# Reshaping a nanobody against MntR

A histidine projects from one helix of the transcriptional regulator MntR, with valines and glutamates close by. Our nanobody covers this patch and reaches toward the protein's N-terminus. Every structure and binding outcome here comes from a computer prediction, with nothing measured at the bench.

Target sequence: MDRLGQSLEDYLEAIYLISKERKVVRITEIADRLGVKKPSVVAAVKKLKDLGLVEQERYGYIELTDEGKVVAHEIYSRHLTLFRFFRDVLGVDARVANQDACMMEHYLSEETLTKLKRFVERLLEGGE

Starting nanobody: QVQLQESGGGLVQAGGSLRLSCAASGRTDSIFAMGWFRQAPGTEREFVAAIIVGDRITYYADSVKGRFTISIDKAKNTVYLQMNSLKPEDTAVYYCAALSRDKGVTLFSYWGQGTQVTVSS

Structure prediction before any mutation:
Amino acid sequence: MDRLGQSLEDYLEAIYLISKERKVVRITEIADRLGVKKPSVVAAVKKLKDLGLVEQERYGYIELTDEGKVVAHEIYSRHLTLFRFFRDVLGVDARVANQDACMMEHYLSEETLTKLKRFVERLLEGGE
Amino acid sequence: QVQLQESGGGLVQAGGSLRLSCAASGRTDSIFAMGWFRQAPGTEREFVAAIIVGDRITYYADSVKGRFTISIDKAKNTVYLQMNSLKPEDTAVYYCAALSRDKGVTLFSYWGQGTQVTVSS
């Protein structure tokens, strides 16, 4: 399988964000962040391990592989593009902007996301 | 579609250096990251290094940190892997790979043909 499903992308992104905040990533933290039950997290982690994107450390903690970090970075960049558009361009409240970005990041076409990213970058980074 | 062409492989003595190049062509504006993987005979392919095109953030396998440097020339759509202090265990076929948004996939999905690096003791 050379393609992640949308729910697995959410799990990988959650692992990525937790790993930036903390030294270790635990099943409970993933479950809490995503609002899902622990068995669902265990199943998702197994699938991500089979894809070579995560490993479980000897204490059961979850760790991104180097490839997993690059893939997770791509997924998070989609979220960040939408979040910056909603919050910084449209003026949406940060909490709402984050929720809307999470809901939309898996459904937009590559063409739309690419053009949106360039638009946001032009407005916010090359502007004024 | 993205096409990748590697060059720069060869034979070198332990302690030596090589520079690999990978030129990308086709729909290169959708490439998020480019990188290198390697495969020695009888082993699985392993990650070596990657660079995020837009912000130039780099990732390295622990086995190559401090010895290898990845860089990109965006004008030429070319990524480089400078390999210093080479060891016999670095001997492998090195594959250029790209993670591109044009397929909606989140995995490295474009691959070069590979270039042989052989490090003699």

Numbering runs sequentially along each chain, without an antibody scheme. Initially, the binder's F32 (CDR1) and I52, I57 and Y59 (CDR2) surround the target's histidine, H73. Framework residues F37 and F47 rest on target E67, while CDR3 spans target V70, V71 and E74. Each mutant is compared with the template, the best design so far, and all changes are in the binder.

## 1. D102S and K103P

These CDR3 changes are predicted to stabilize the complex. D102 only grazed target E110, whereas S102 makes a backbone hydrogen bond to target R78. P103 gives up lysine's backbone bond to target R3 and lies lightly against E9, R78, H106 and L108. Binder G104 gains backbone bonds to E9 and R78, although R101 loses its salt bridge to target E74.

Removing an acid near E110 and stiffening the loop could both contribute. This mutant becomes the template.

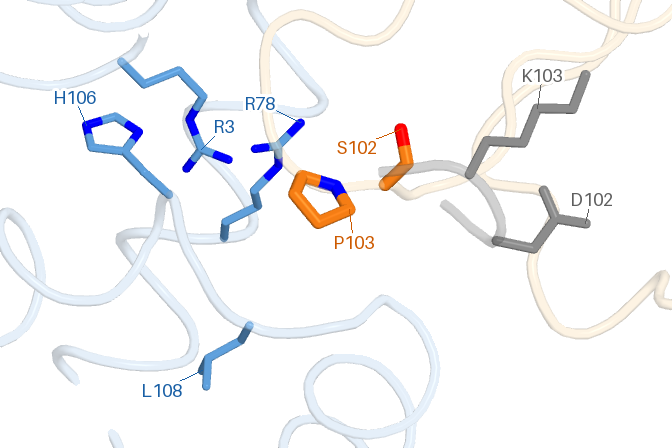
D102S and K103P near target R3, R78, H106 and L108 (blue), with old side chains (gray) laid onto the new pose and new ones in orange. In every panel, a dashed line is a polar contact in that particular model; the text goes by what most predictions agree on, which may be fewer bonds.

## 2. F32P and A50D

The calculation strongly disfavors this pair and finds no reliable binding pose. In the template, F32 covers target H73, E74 and S77, and A50 in CDR2 brushes target V70. Proline removes the aromatic ring, while aspartate puts a charge beside a nonpolar residue. Either could be responsible, and neither is kept.

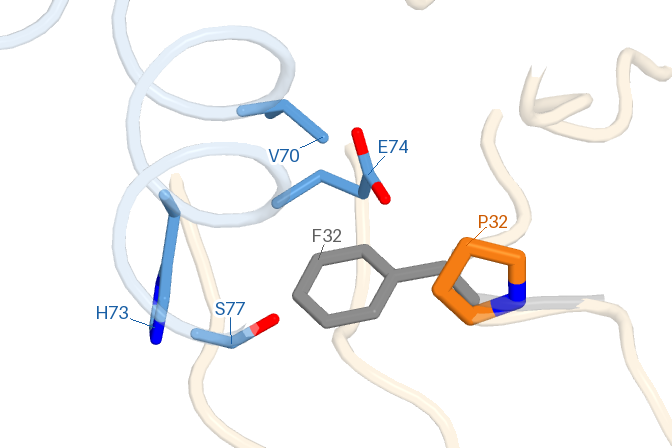
F32P laid onto the template's pose, beside target V70, H73, E74 and S77.

## 3. R27S, Y59L and L107Y

Together these are expected to hurt badly. S27 in CDR1 loses arginine's salt bridge to target E110. L59 still touches target K69 and V70 but cannot hydrogen-bond to H73. In CDR3, Y107 leaves target L53 for M1 and D2, and binder F47 loses its hold on E67 and V70. With several contacts gone at once, no single cause stands out. The template stays.

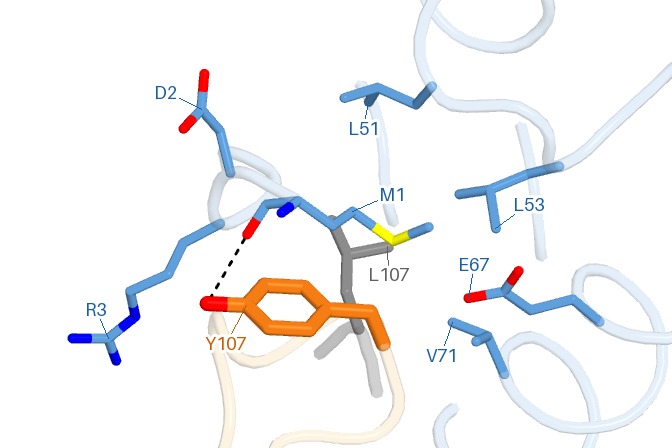
L107Y among target M1, D2, L53 and V71.

## 4. F32Y and P103K

This mutant is predicted to destabilize the complex. Y32 retains phenylalanine's packing and adds hydrogen bonds to target H73. The restored K103, however, finds no lasting partner, and binder G104 and T106 lose their bonds to target R78. Proline may have been holding that loop in place. Both changes are dropped.

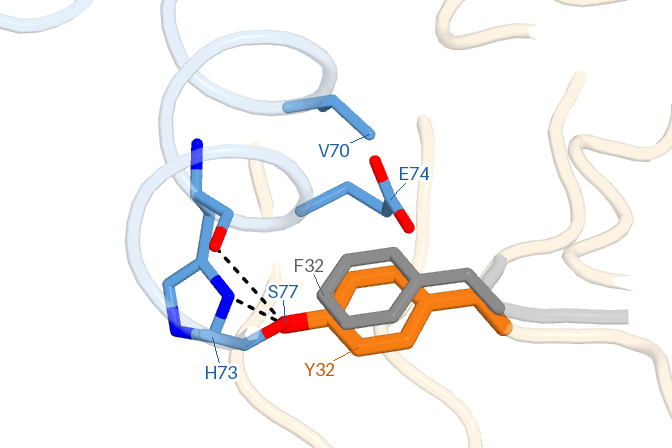
F32Y beside target H73, E74 and S77.

## 5. R27K and D55S

These changes are heavily disfavored, and the model cannot place the binder with confidence. R27 formed a salt bridge with target E110, while D55 in CDR2 only skimmed H73. Lysine keeps the charge without arginine's reach or bonding geometry, but the contacts do not explain so large a drop. The template is unchanged.

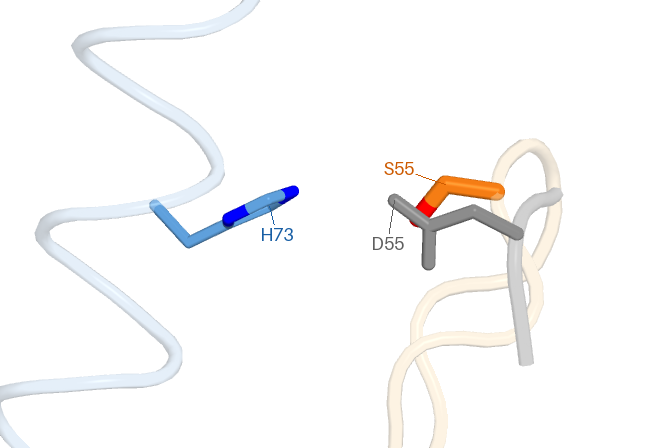
D55S near target H73.

## 6. L99V and T106I

The prediction for these CDR3 changes is a large destabilization. L99 lay against target V70, V71 and E74, where the shorter valine makes no consistent contact. I106 trades threonine's hydrogen bond to target R78 for packing on V71 and I75. The binder shifts, pulling F32 off H73 and S77, so the new nonpolar contacts apparently fail to compensate. We discard both.

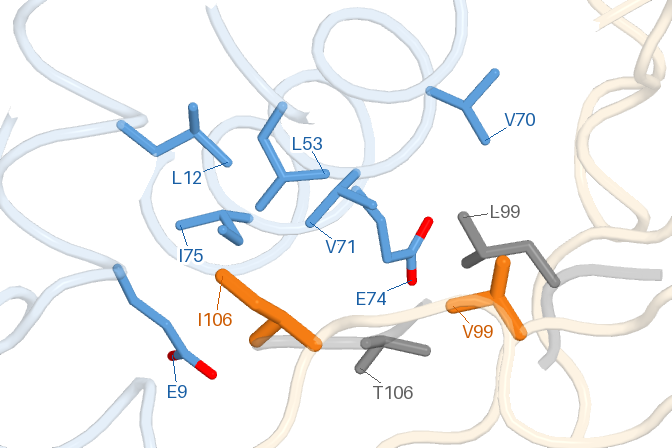
L99V and T106I near target V70, V71, E74 and I75.

## 7. G54S, R101F and G104K

The calculation favors this combination. R101 touched target E110 but sat near the like-charged K117. F101 instead nestles among target E74, S77, R78, L113 and K117. S54 in CDR2 just reaches K117, and K104 brushes target R3 and Y107, losing glycine's backbone bonds to E9 and R78. Binder S100 gains a hydrogen bond to E110, and the S102 backbone switches from R78 to E74.

Long charged side chains have nonpolar stems that can cradle a ring, so F101 is a plausible contributor, though it is not tested alone. All three changes enter the template.

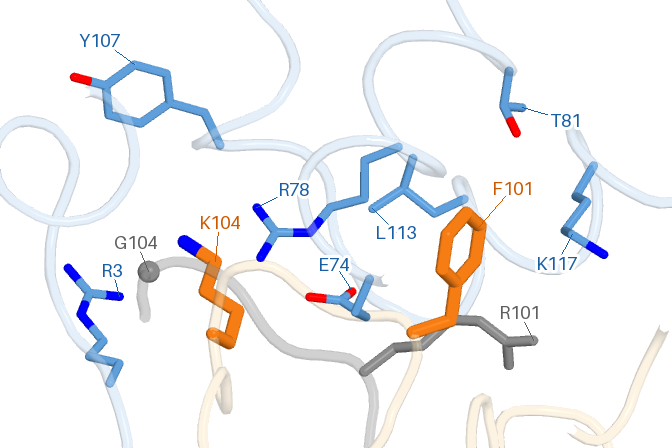
R101F and G104K with target R3, E74, R78, Y107, L113 and K117.

## 8. S54L and Y59L

A steep loss of stability is predicted for this pair. L54 makes only glancing contact with target K117 and E121. L59 again keeps K69 and V70 while losing the hydrogen bond to H73, and binder F47 again leaves V70. The repetition suggests that tyrosine supports this part of the interface. Neither change survives.

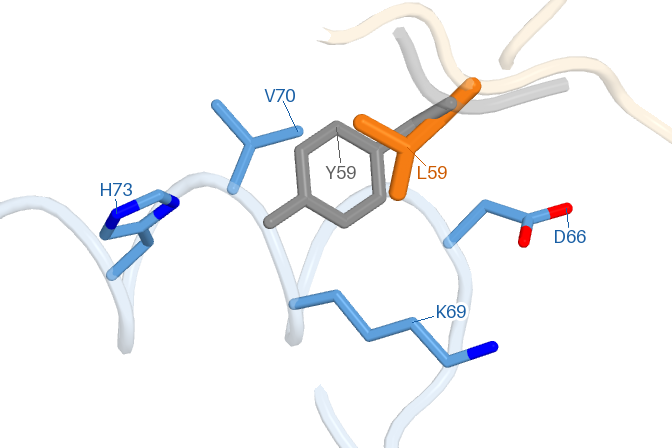
Y59L beside target K69, V70 and H73.

## 9. L99W and S102K

These changes are expected to hurt. W99 abandons target V70 and E74 to pack against and hydrogen-bond with E67. K102 loses serine's contacts with E74 and E110 and finds no replacement. The pose moves and binder F32 slips off H73 and S77, perhaps because tryptophan cannot fit leucine's space. We keep the template.

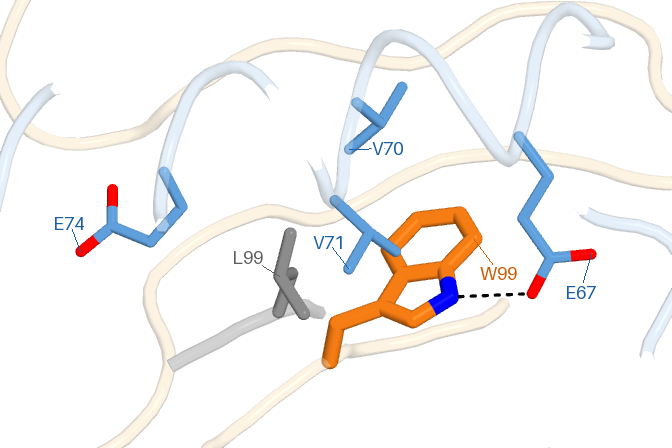
L99W near target E67, V70, V71 and E74.

## 10. S100Y and V105K

This CDR3 pair is expected to help. Y100 replaces serine's hydrogen bond to target E110 with packing against the same residue. V105 hardly reached target D2, but K105 forms a salt bridge with it. Binder S30 gains a hydrogen bond to target T114, while binder D29 loses a salt bridge to R118.

Charge pairing and broader packing are both reasonable explanations. The two changes are carried forward as the new template.

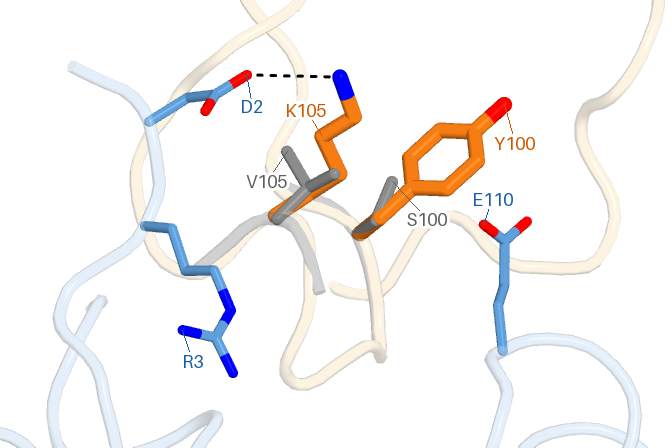
S100Y and V105K with target D2, R3 and E110.

## 11. S54E and F101E

The calculation disfavors these two glutamates. E54 skims target K117 much as serine did. E101 gains a salt bridge to K117 and a hydrogen bond to S77, but loses L113 and sits near the like-charged E74. This pocket has both charges on its rim, which may explain why a neutral ring fares better than either arginine or glutamate. The template stands.

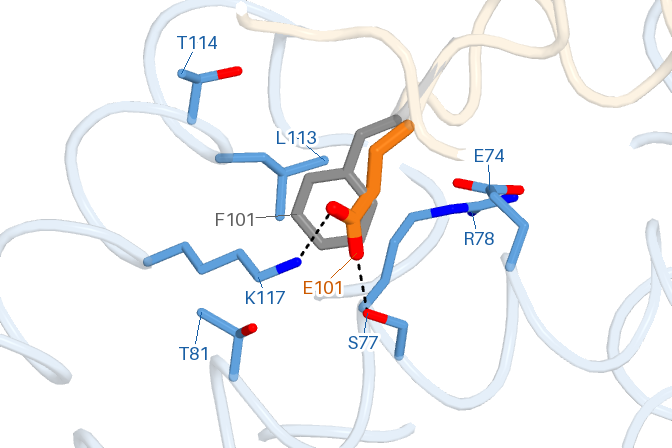
F101E among target E74, S77, R78, L113 and K117.

## 12. Y59F and L99F

Here the complex is predicted to be much less stable. F59 packs on target K69, V70 and H73 but lacks the hydroxyl that bonded to the histidine. F99, like tryptophan before it, moves from V70 and E74 to E67. The binder shifts, breaking the R27 salt bridge to target E110 and bringing binder K105 near the positive R78. Both changes are set aside.

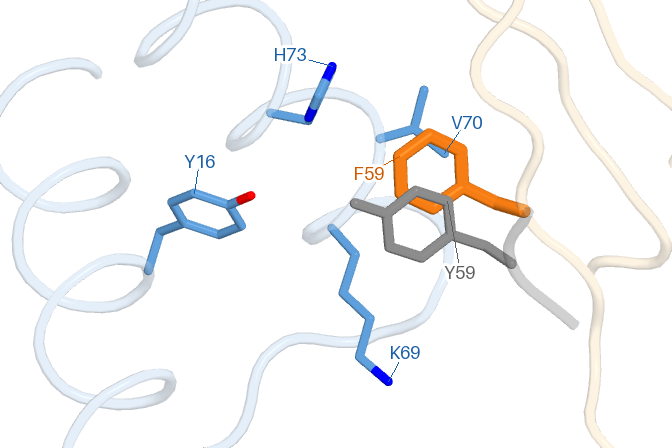
Y59F beside target K69, V70 and H73.

## 13. F32L and F101Y

This mutant is strongly disfavored. L32 holds target E74 but loses H73 and S77. Y101 hydrogen-bonds to the backbone of target L108 and packs on R78, E110 and L113, leaving E74, S77 and K117. The pose shifts as well, suggesting that even chemically similar replacements can unseat the binder. The template keeps both phenylalanines.

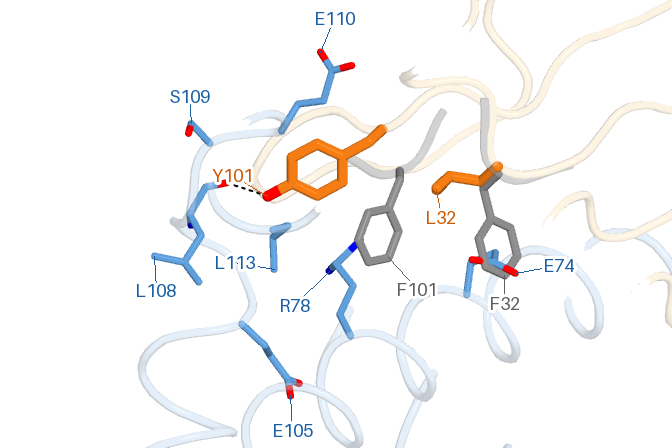
F32L and F101Y near target E74, R78, L108, E110 and L113, with the old binder laid onto the new pose.

## 14. F32Y and S102L

The model expects these changes to hurt considerably. Y32 again adds hydrogen bonds to target H73, but this time binder Y59 loses its own. L102 preserves serine's contacts with E74 and E110 and adds a backbone bond to R78. The tyrosines may compete for the histidine, though that remains an inference. Neither change is retained.

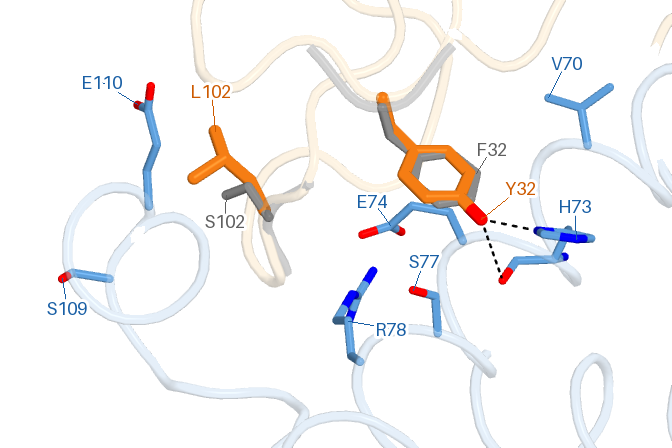
F32Y and S102L with target H73, E74, S77, R78 and E110.

## 15. A33Y and L107G

A major destabilization is predicted, with no trustworthy pose. A33 in CDR1 lightly touched target V70, and tyrosine may be too bulky there. Glycine removes the L107 side chain that packed on target D2, L4, L53 and V71, and probably loosens a backbone that bonded to D2. The template remains.

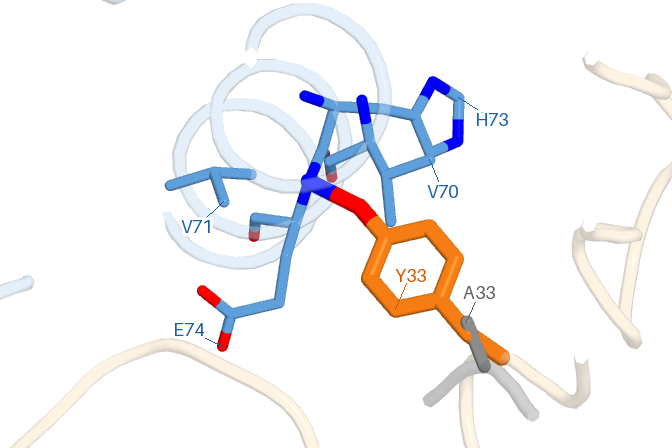
A33Y near target V70, V71, H73 and E74.

## 16. R27N and F32K

These CDR1 changes are sharply disfavored. N27 loses the salt bridge to target E110. K32 forms one in its place and still touches E74, but leaves H73 and S77. As the binder shifts, its L99 loses target V70. Relocating the charge seems a poor substitute for the original arginine and ring, so both stay.

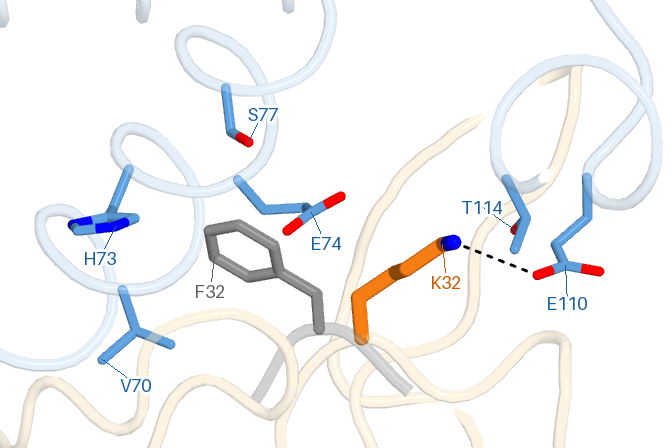
F32K among target H73, E74, S77 and E110.

## 17. Y59F and S102Y

This pair is predicted to destabilize the complex substantially. F59 keeps target K69 and V70 but loses H73. Y102 retains the backbone bond to target E74 and packs on S109 and E110, while binder P103 loses target L108. The missing hydroxyl at 59 and added bulk at 102 are both suspects. We leave the template as it is.

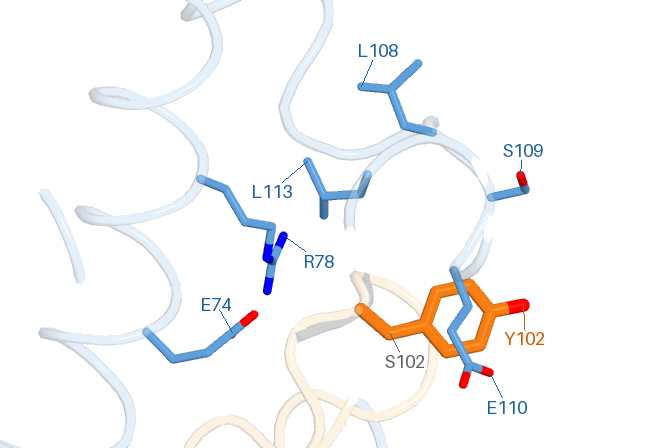
S102Y near target E74, L108, S109 and E110.

## The resulting design

Mutant 10 is the best overall, carrying G54S, S100Y, R101F, D102S, K103P, G104K and V105K. Its interface is modelled with confidence, and its predicted binding is far better than the starting nanobody's.

Final sequence: QVQLQESGGGLVQAGGSLRLSCAASGRTDSIFAMGWFRQAPGTEREFVAAIIVSDRITYYADSVKGRFTISIDKAKNTVYLQMNSLKPEDTAVYYCAALYFSPKKTLFSYWGQGTQVTVSS

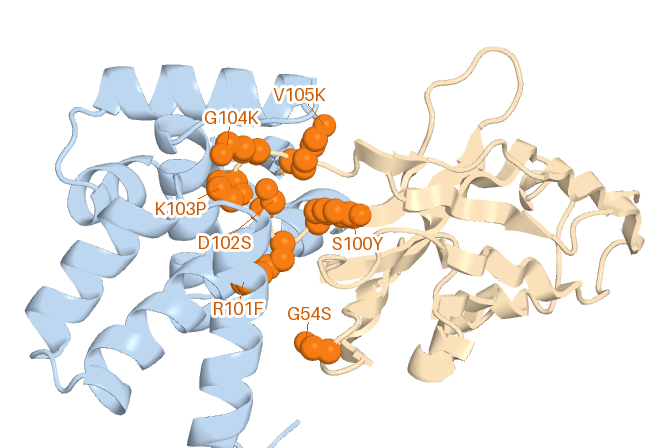
The final complex, with MntR pale blue, the nanobody pale orange and changed side chains as orange spheres.

## What MntR wants from a binder

Because changes always came in groups, these preferences are inferred. On the helix bearing target H73, the predictions favor phenylalanine at binder position 32 and a hydrogen-bonding tyrosine at 59. Leucines at 99 and 107 suit the nonpolar patch around target V70 and V71, supported by F47 and F108, with small residues at 33 and 50.

In CDR3, they favor F101 between target R78, L113 and K117, followed by a small S102 and a rigid P103. Positive charges fit opposite peripheral acids, with R27 at target E110 and K105 at target D2, while Y100 adds packing on E110.

The predictions argue against charge at 101, bulk at 102, loss of the Y59 hydroxyl, and resizing L99, where every replacement accompanied a shifted pose. Extra hydrogen bonds or salt bridges do not appear to repay the loss of this central packing.